Scientist: The target is a DUF4274 domain-containing protein from Vibrio.

Target sequence: MISQQERDFIDQINQSETTALGLQAVTETSNPFFLQEMANSYNWDNGLEIICAIAESKHCDLGVALNIFWLAESMVFLTGEIERNPYNGTWCDLSEKLSVKISKGEYLVGKVSFEPQLSKVQKYKLLREGIPEVFLNKVVGTR

Starting minibinder: SKRRFKIKWPYLRILQKAAAELKREGADPEIIKEAQRLADELHEKLEEAEEAEGDREYVLDFFVPYANAIVALLMKAAEELEERLRASGRGPR

Predicted structure:
């Protein structure tokens, strides 16, 4: 849950012409729901700097990390179907960071829930390809 | 009310910006036009999939070939432009 003040602040960040305000907000917040709402509402056409900062926050829980992973379509990086090229370095850096940290359990289950939009057949196919189950399962947040 | 997660597709936007930049730099307009056409088609397919609440795996099946085709065109355009600039004495190092 985010407060009205937090919602208004996110609106202000999303109207800013620079990333400075958003980066400061992501660094200072202790609320993982603020991080989630920033990731959801932010215009990613403005770059991935704020998104990367969310992924580095000590308050980014597994629910937020998985939300970002799927919003970014990082699965195609994890499966190796999209490789690094001259244009996609920032996207690859984000996808690799999320892939490694999620796989190593560096994001803990916290307050934020997340459910991948996968059918049982799709989940089975990805499991057979060797994708760790943590990327494919629902995360039930606390409280 | 029901909330849908919106896929952000930052990679598609990255490719669109790269195409626009190469066009401004003087890359072959026919190659860039084709890359932009494929990017537009991909964008339309993504919007269509979101409206149908489409299967995320199904989206990935068409996303990868489109993205790779766009990259191949951008690389071809960039290499051709670099060769032209080197031949004129104005190319990058």
């Amino acid at each position: 849950m985010i407060s009205q003040q937090e919602r208004d602040f996110i609106d202000q960040i999303n109207q800013s012409e620079t990333t400075a305000l958003g980066l400061q907000a992501v660094t200072e917040t202790s609320n993982p729901f603020f991080l989630q709402e920033m990731a959801n509402s932010y215009n990613w056409d403005n770059g991935l700097e704020i998104i990367c900062a969310i992924a580095e926050s000590k308050h980014c829980d597994l629910g937020v990390a998985l939300n970002i992973f799927w919003l970014a379509e990082s699965m195609v990086f994890l499966t190796g179907e999209i490789e690094r090229n001259p244009y996609n370095g920032t996207w690859c850096d984000l996808s690799e960071k999320l892939s490694v940290k999620i796989s190593k359990g560096e994001y803990l289950v916290g307050k934020v829930s997340f459910e991948p939009q996968l059918s049982k057949v799709q989940k089975y196919k990805l499991l057979r390809e060797g994708i760790p189950e943590v990327f494919l399962n629902k995360v039930v947040g606390t409280r | 009310s029901k909330r849908r997660f919106k896929i952000k597709w930052p990679y598609l936007r990255i490719l669109q910006k790269a195409a626009a930049e190469l066009k401004r730099e003087g890359a072959d307009p026919e190659i860039i036009k084709e890359a932009q056409r494929l990017a537009d088609e991909l964008h339309e397919k993504l919007e269509e999939a979101e409206e149908a609440e489409g299967d995320r795996e199904y989206v990935l099946d068409f996303f990868v070939p489109y993205a790779n085709a766009i990259v191949a065109l951008l690389m071809k355009a960039a290499e051709e432009l670099e060769e032209r600039l080197r031949a004129s004495g104005r190319g990058p190092r």

All structures and binding outcomes here are computed, not measured.

The first variant changes binder Ala18 to Met, Asp55 to Tyr and Val59 to Ile. Ala18 touches target Tyr87, Asp55 hydrogen-bonds to target Gln122, and Val59 grazes target Glu73. Does predicted binding improve or worsen?

Colleague: Neither, so the starting design stays. The pose shifts; Met18 still meets Tyr87, while the other two make no steady contact. New contacts elsewhere may offset the losses.

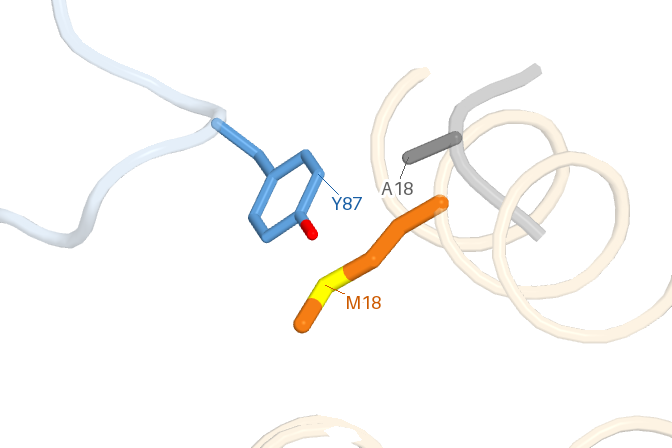
Ala18 to Met beside target Tyr87, with the old side chain gray, the new orange and target residues blue. The close-ups each come from a single predicted structure, whose polar contacts are dashed; a bond that most other predictions lack is treated as absent in the text.

Scientist: Binder Leu74 lies against target Tyr87 and makes a backbone hydrogen bond to it. Is Leu74 to Arg predicted to bind worse?

Colleague: Yes, worse. Arginine still touches the ring, but the hydrogen bond goes. This aromatic patch probably prefers a nonpolar neighbor.

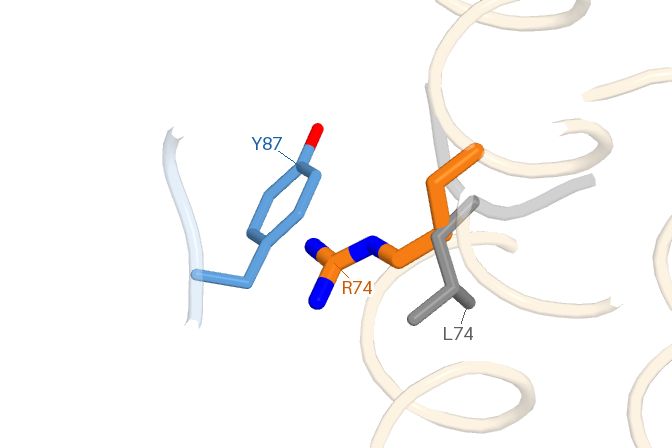
Leu74 to Arg beside target Tyr87.

Scientist: Binder Phe5 grazes target Asn40, while Ala18 and Val71 meet target Tyr87 and Asn85. True or false: Phe5 to Asp, Ala18 to Arg and Val71 to Arg together weaken predicted binding.

Colleague: True, greatly. No reliable pose emerges, so contacts cannot explain it. Two long, charged side chains may crowd that target loop.

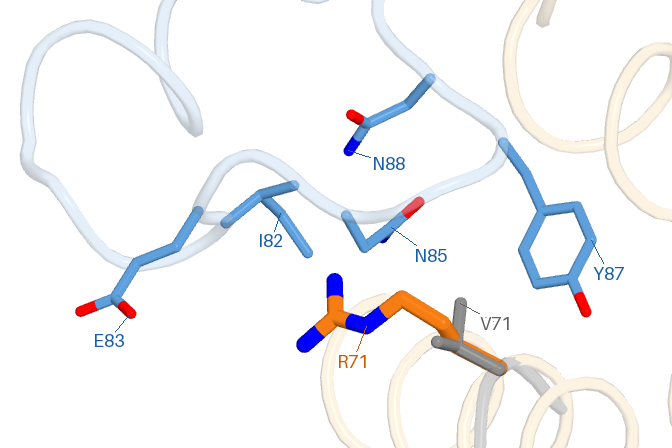
Val71 to Arg, overlaid on the earlier pose, near target Asn85, Tyr87 and Asn88.

Scientist: What do Pro10 to Val, Ala18 to Met and Met75 to Phe do? Binder Pro10 rests on target Trp44, Leu48 and Ala72, Ala18 on target Tyr87, and Met75 on target Pro86.

Colleague: They improve predicted binding, giving the best design so far. Val10 touches Trp44, Met18 keeps Tyr87, and Phe75 reaches both Pro86 and Tyr87. The pose shifts, with binder Lys6 replacing Lys8 in bonding to the target backbone at Asn40 and Tyr42. The first helix may sit better this way, though no single substitution can be credited.

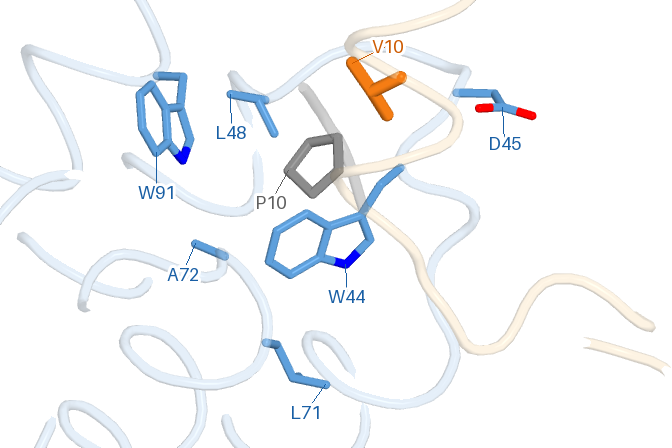
Pro10 to Val near target Trp44, Leu48 and Ala72.

Scientist: From there, is Met18 to Ala, at the contact with target Tyr87, worse?

Colleague: No, predicted binding is better, and it carries forward. Alanine keeps that contact, and binder Tyr11 gains target Tyr87 and Trp91 while leaving Ile82. The smaller residue probably lets the helix settle.

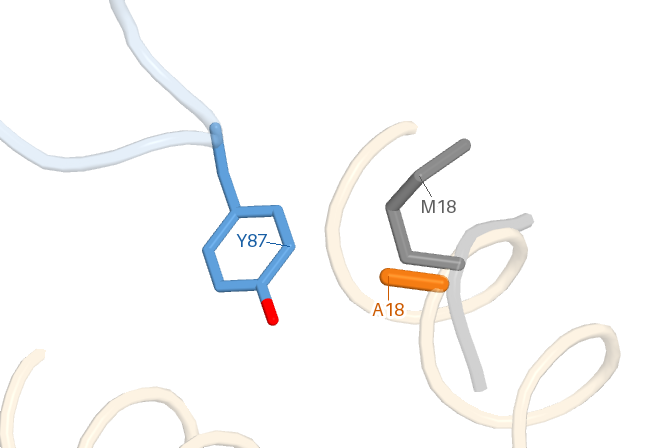
Met18 to Ala beside target Tyr87.

Scientist: Take Val10 to Pro, Lys23 to Glu and Gly54 to Ala. Only Val10 has a steady contact, with target Trp44. True or false: modelled binding weakens.

Colleague: False; it's roughly equal, and none is kept. Pro10 touches target Trp44 and Asp45 in a shifted pose. Binder Lys6 loses its backbone bonds, perhaps offset by new packing from Phe5 and Lys8.

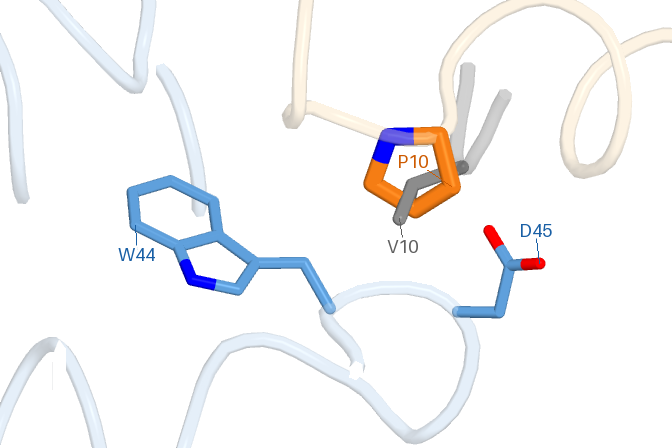
Val10 to Pro beside target Trp44 and Asp45.

Scientist: Does Val10 to Pro alone, at that same Trp44 contact, help or hurt?

Colleague: It hurts predicted binding badly. Proline touches target Trp44, Leu48, Ala72 and Trp91, but the pose shifts and binder Lys8 takes the backbone bonds back from Lys6. Valine may favor the better placement. Since the previous variant tolerates proline, its cost seems to depend on the accompanying substitutions.

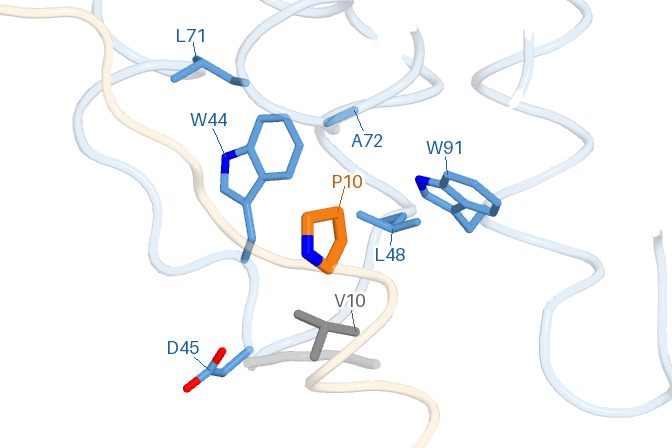
Val10 to Pro among target Trp44, Leu48, Ala72 and Trp91.

Scientist: Binder Leu74 still touches target Tyr87. Is Leu74 to Phe worse than the best design so far?

Colleague: No, their predicted binding is comparable, so leucine stays. Phenylalanine meets the same ring, suggesting either nonpolar side chain serves.

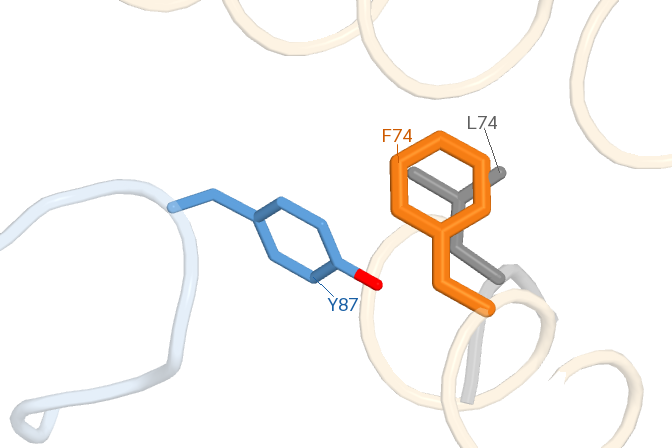
Leu74 to Phe beside target Tyr87.

Scientist: Binder Lys8 forms a salt bridge with target Glu73, Lys23 has no steady partner, and Phe75 touches target Pro86 and Tyr87. True or false: Lys8 to Leu, Lys23 to Glu and Phe75 to Met loosen predicted binding.

Colleague: False; it's predicted tighter, and this becomes the best design so far. Leu8 only brushes Glu73, Met75 keeps Pro86, and binder Glu57 gains a salt bridge with target Lys125. That pairing may help, but the three substitutions' effects can't be separated.

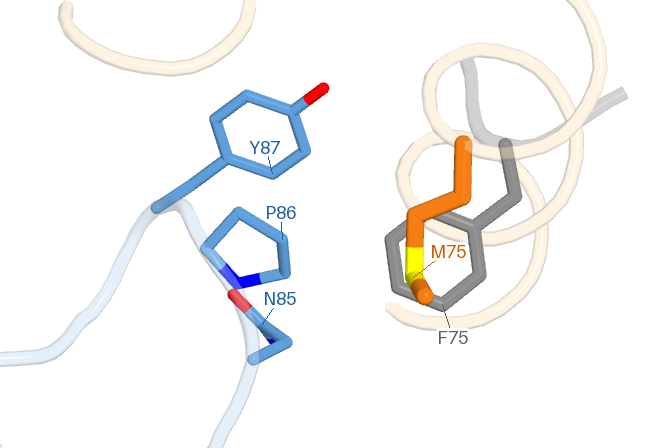
Phe75 to Met near target Asn85, Pro86 and Tyr87.

Scientist: Do Arg3 to Gln, Glu57 to Tyr and Val64 to Glu improve or worsen that design? Arg3 grazes target Asp45, Glu57 bonds with target Gln122 and Lys125, and Val64 sits against target Glu81 and Ile82.

Colleague: They worsen predicted binding. Gln3 brushes target Tyr42 and Asn43, Tyr57 touches Gln122 but loses both polar bonds, and Glu64 lies near the target's negative Glu81. Repulsion and the lost salt bridge are both plausible causes.

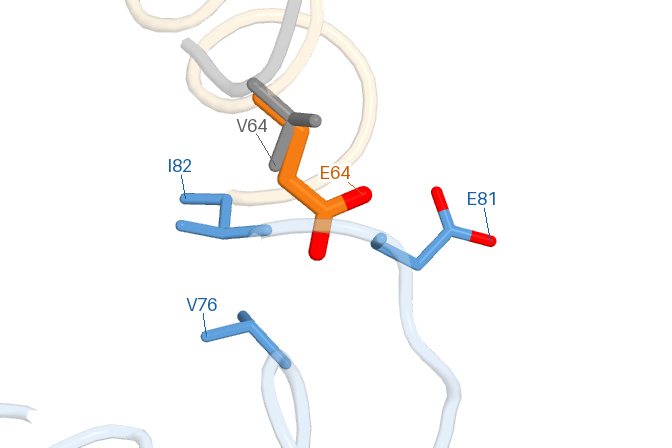
Val64 to Glu near target Val76, Glu81 and Ile82.

Scientist: Is a variant with Lys6 to Arg, Val10 to Tyr and Pro92 to Arg worse? Lys6 bonds to the target backbone at Asn40 and Tyr42, both it and Val10 touch target Trp44, and Pro92 has no steady contact.

Colleague: No, computed binding is comparable, so it isn't adopted. Arg6 bonds to the target backbone at Ala39 and Asn40, Tyr10 spans target Trp44, Gly47 and Leu48, and Arg92 stays free. Losing binder Arg13's salt bridge with target Asp45 may cancel any gain.

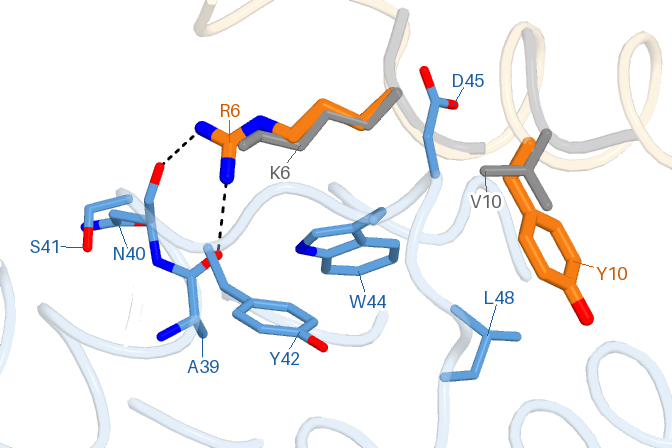
Lys6 to Arg and Val10 to Tyr near target Ala39, Asn40, Trp44 and Leu48.

Scientist: Binder Leu15 touches target Tyr87, Val64 target Glu81 and Ile82, and Met75 target Pro86. True or false: Leu15 to Met, Val64 to Ser and Met75 to Trp reduce predicted affinity.

Colleague: True. Met15 leaves Tyr87 and Ser64 keeps only Ile82, although Trp75 adds target Asn85. Thinner nonpolar packing may be responsible.

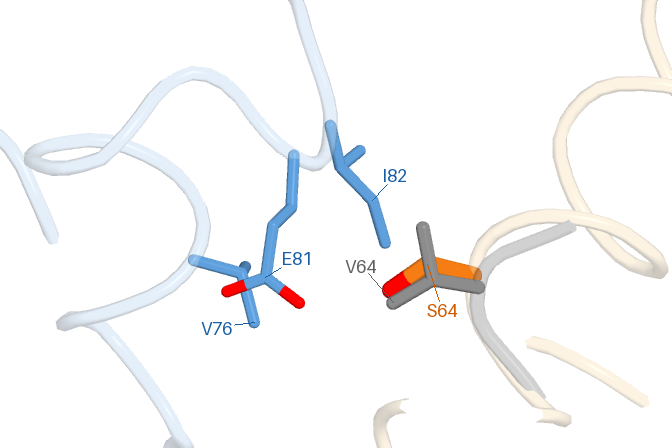
Val64 to Ser near target Val76, Glu81 and Ile82.

Scientist: Which way do Tyr11 to Gln, Ile14 to Met and Arg56 to Lys move things? Tyr11 hydrogen-bonds to target Asn85 and nestles against Tyr87, Asn88 and Trp91. Binder Ile14 also meets Tyr87, while binder Arg56 touches target Trp70 and pairs with Glu73.

Colleague: Toward weaker predicted binding. Gln11 and Met14 only skim the target, and Lys56 keeps the salt bridge but loses Trp70. The lost packing against aromatic rings probably matters.

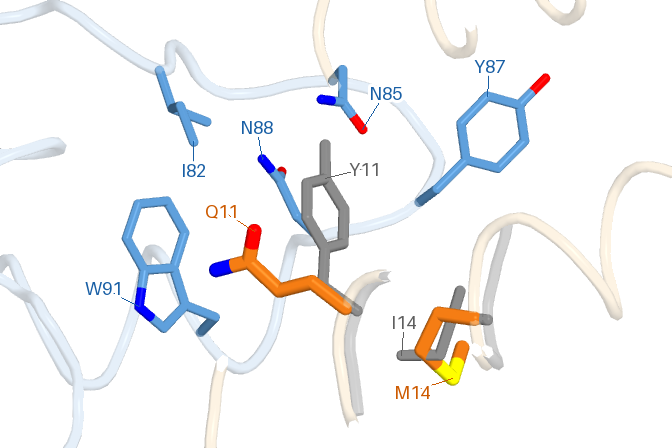
Tyr11 to Gln and Ile14 to Met near target Asn85, Tyr87 and Trp91.

Scientist: Binder Ile7 sits among target Trp44, Leu48, Ala72, Glu73 and Trp91. Is Ile7 to Tyr worse?

Colleague: No, they're predicted to bind similarly, and isoleucine stays. Tyrosine keeps all those partners except Glu73, so the pocket seems to accept a ring, though binder Tyr11 loses target Tyr87 and Trp91.

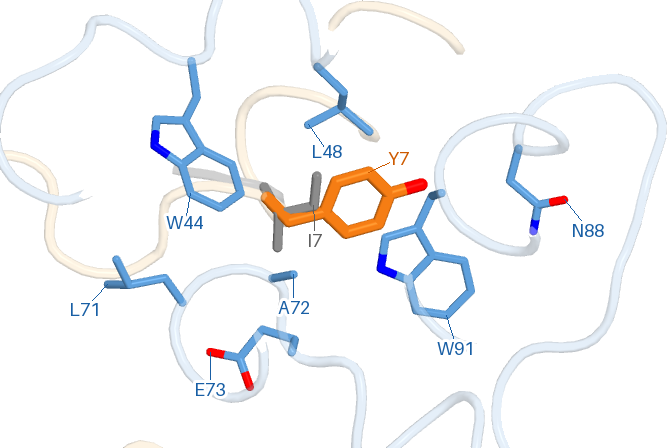
Ile7 to Tyr among target Trp44, Leu48, Ala72 and Trp91.

Scientist: Binder Ser1 has no steady contact, Leu8 brushes target Glu73, and Asn68 hydrogen-bonds to target Glu81's backbone. True or false: Ser1 to Leu, Leu8 to Asp and Asn68 to Tyr weaken modelled binding.

Colleague: True, by a lot. Leu1 grazes target Asn43, Asp8 puts negative charge beside Glu73, and Tyr68 has no steady partner. Binder Arg13 also loses its salt bridge. Repulsion and lost bonds likely add up.

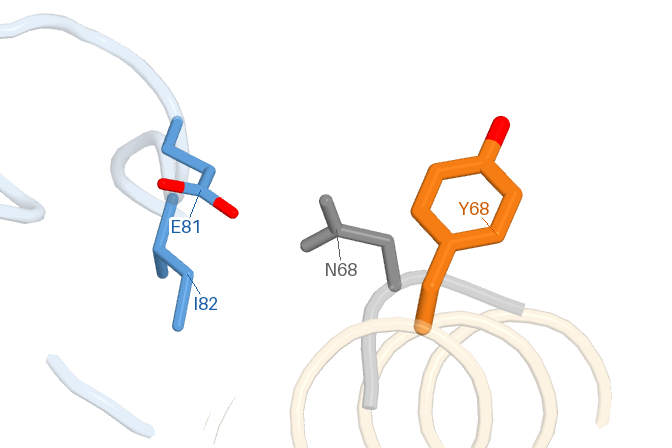
Asn68 to Tyr near target Glu81 and Ile82.

Scientist: Do Ser1 to Met, Lys6 to Arg and Val10 to Tyr help or hurt? Ser1 is free, Lys6 holds the target backbone at Asn40 and Tyr42, and both Lys6 and Val10 touch target Trp44.

Colleague: Neither; the prediction is neutral. Met1 stays free, Arg6 again bonds to target Ala39 and Asn40, and Tyr10 adds target Gly47 and Leu48. Binder Glu57 loses its bond to target Gln122, possibly offsetting the extra packing.

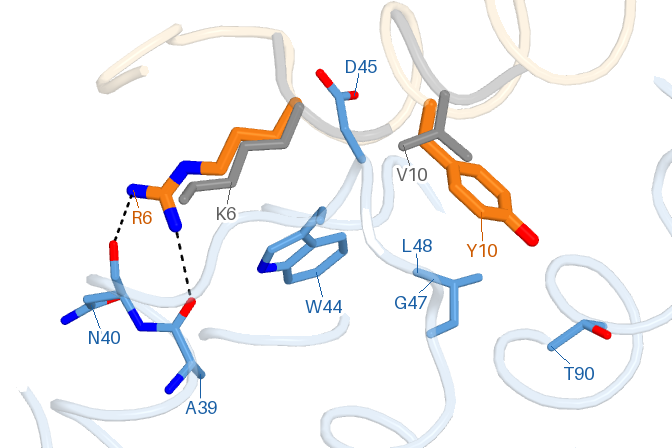
Lys6 to Arg and Val10 to Tyr near target Asn40, Trp44, Gly47 and Leu48.

Scientist: Which design ranks highest overall?

Colleague: The one differing from the start by Lys8 to Leu, Pro10 to Val and Lys23 to Glu. It is predicted to bind far better, with a confidently modelled interface.

Its sequence: SKRRFKILWVYLRILQKAAAELEREGADPEIIKEAQRLADELHEKLEEAEEAEGDREYVLDFFVPYANAIVALLMKAAEELEERLRASGRGPR

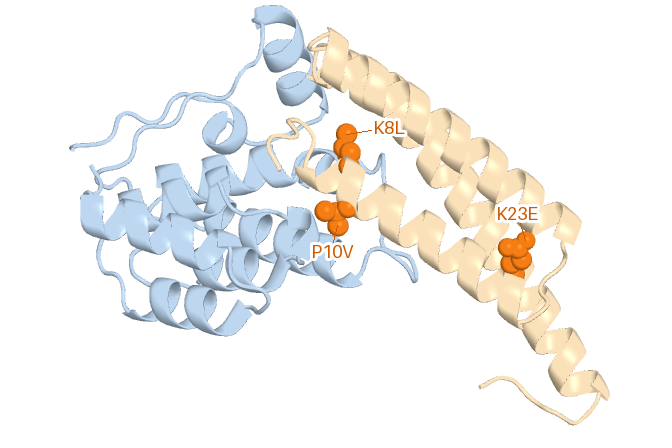
The final complex, with the target pale blue, the binder pale orange and side chains that differ from the start as orange spheres.

Scientist: What does this target want from a binder?

Colleague: The predictions favor nonpolar cover for two patches. Binder Ile7 and Val10 meet the one around target Trp44, where tyrosine is tolerated too. Binder Tyr11, Ile14, Leu15, Val71, Leu74 and Met75 surround the target's Asn85 to Asn88 loop, with a small alanine preferred at binder position 18. Binder Leu60 and Val64 extend the packing to target Val76 and Ile82.

They also favor polar anchors on the binder: lysine or arginine at position 6 and Asn68 for the target's backbone, Arg13 and Arg56 for target Asp45 and Glu73, and Glu57 for target Gln122 and Lys125.

As single substitutions, proline at binder position 10 and arginine at 74 are disfavored. Combined variants suggest, less certainly, avoiding acids at 8 and 64, arginines at 18 and 71, and the loss of Tyr11's ring or Asn68's hydrogen bond.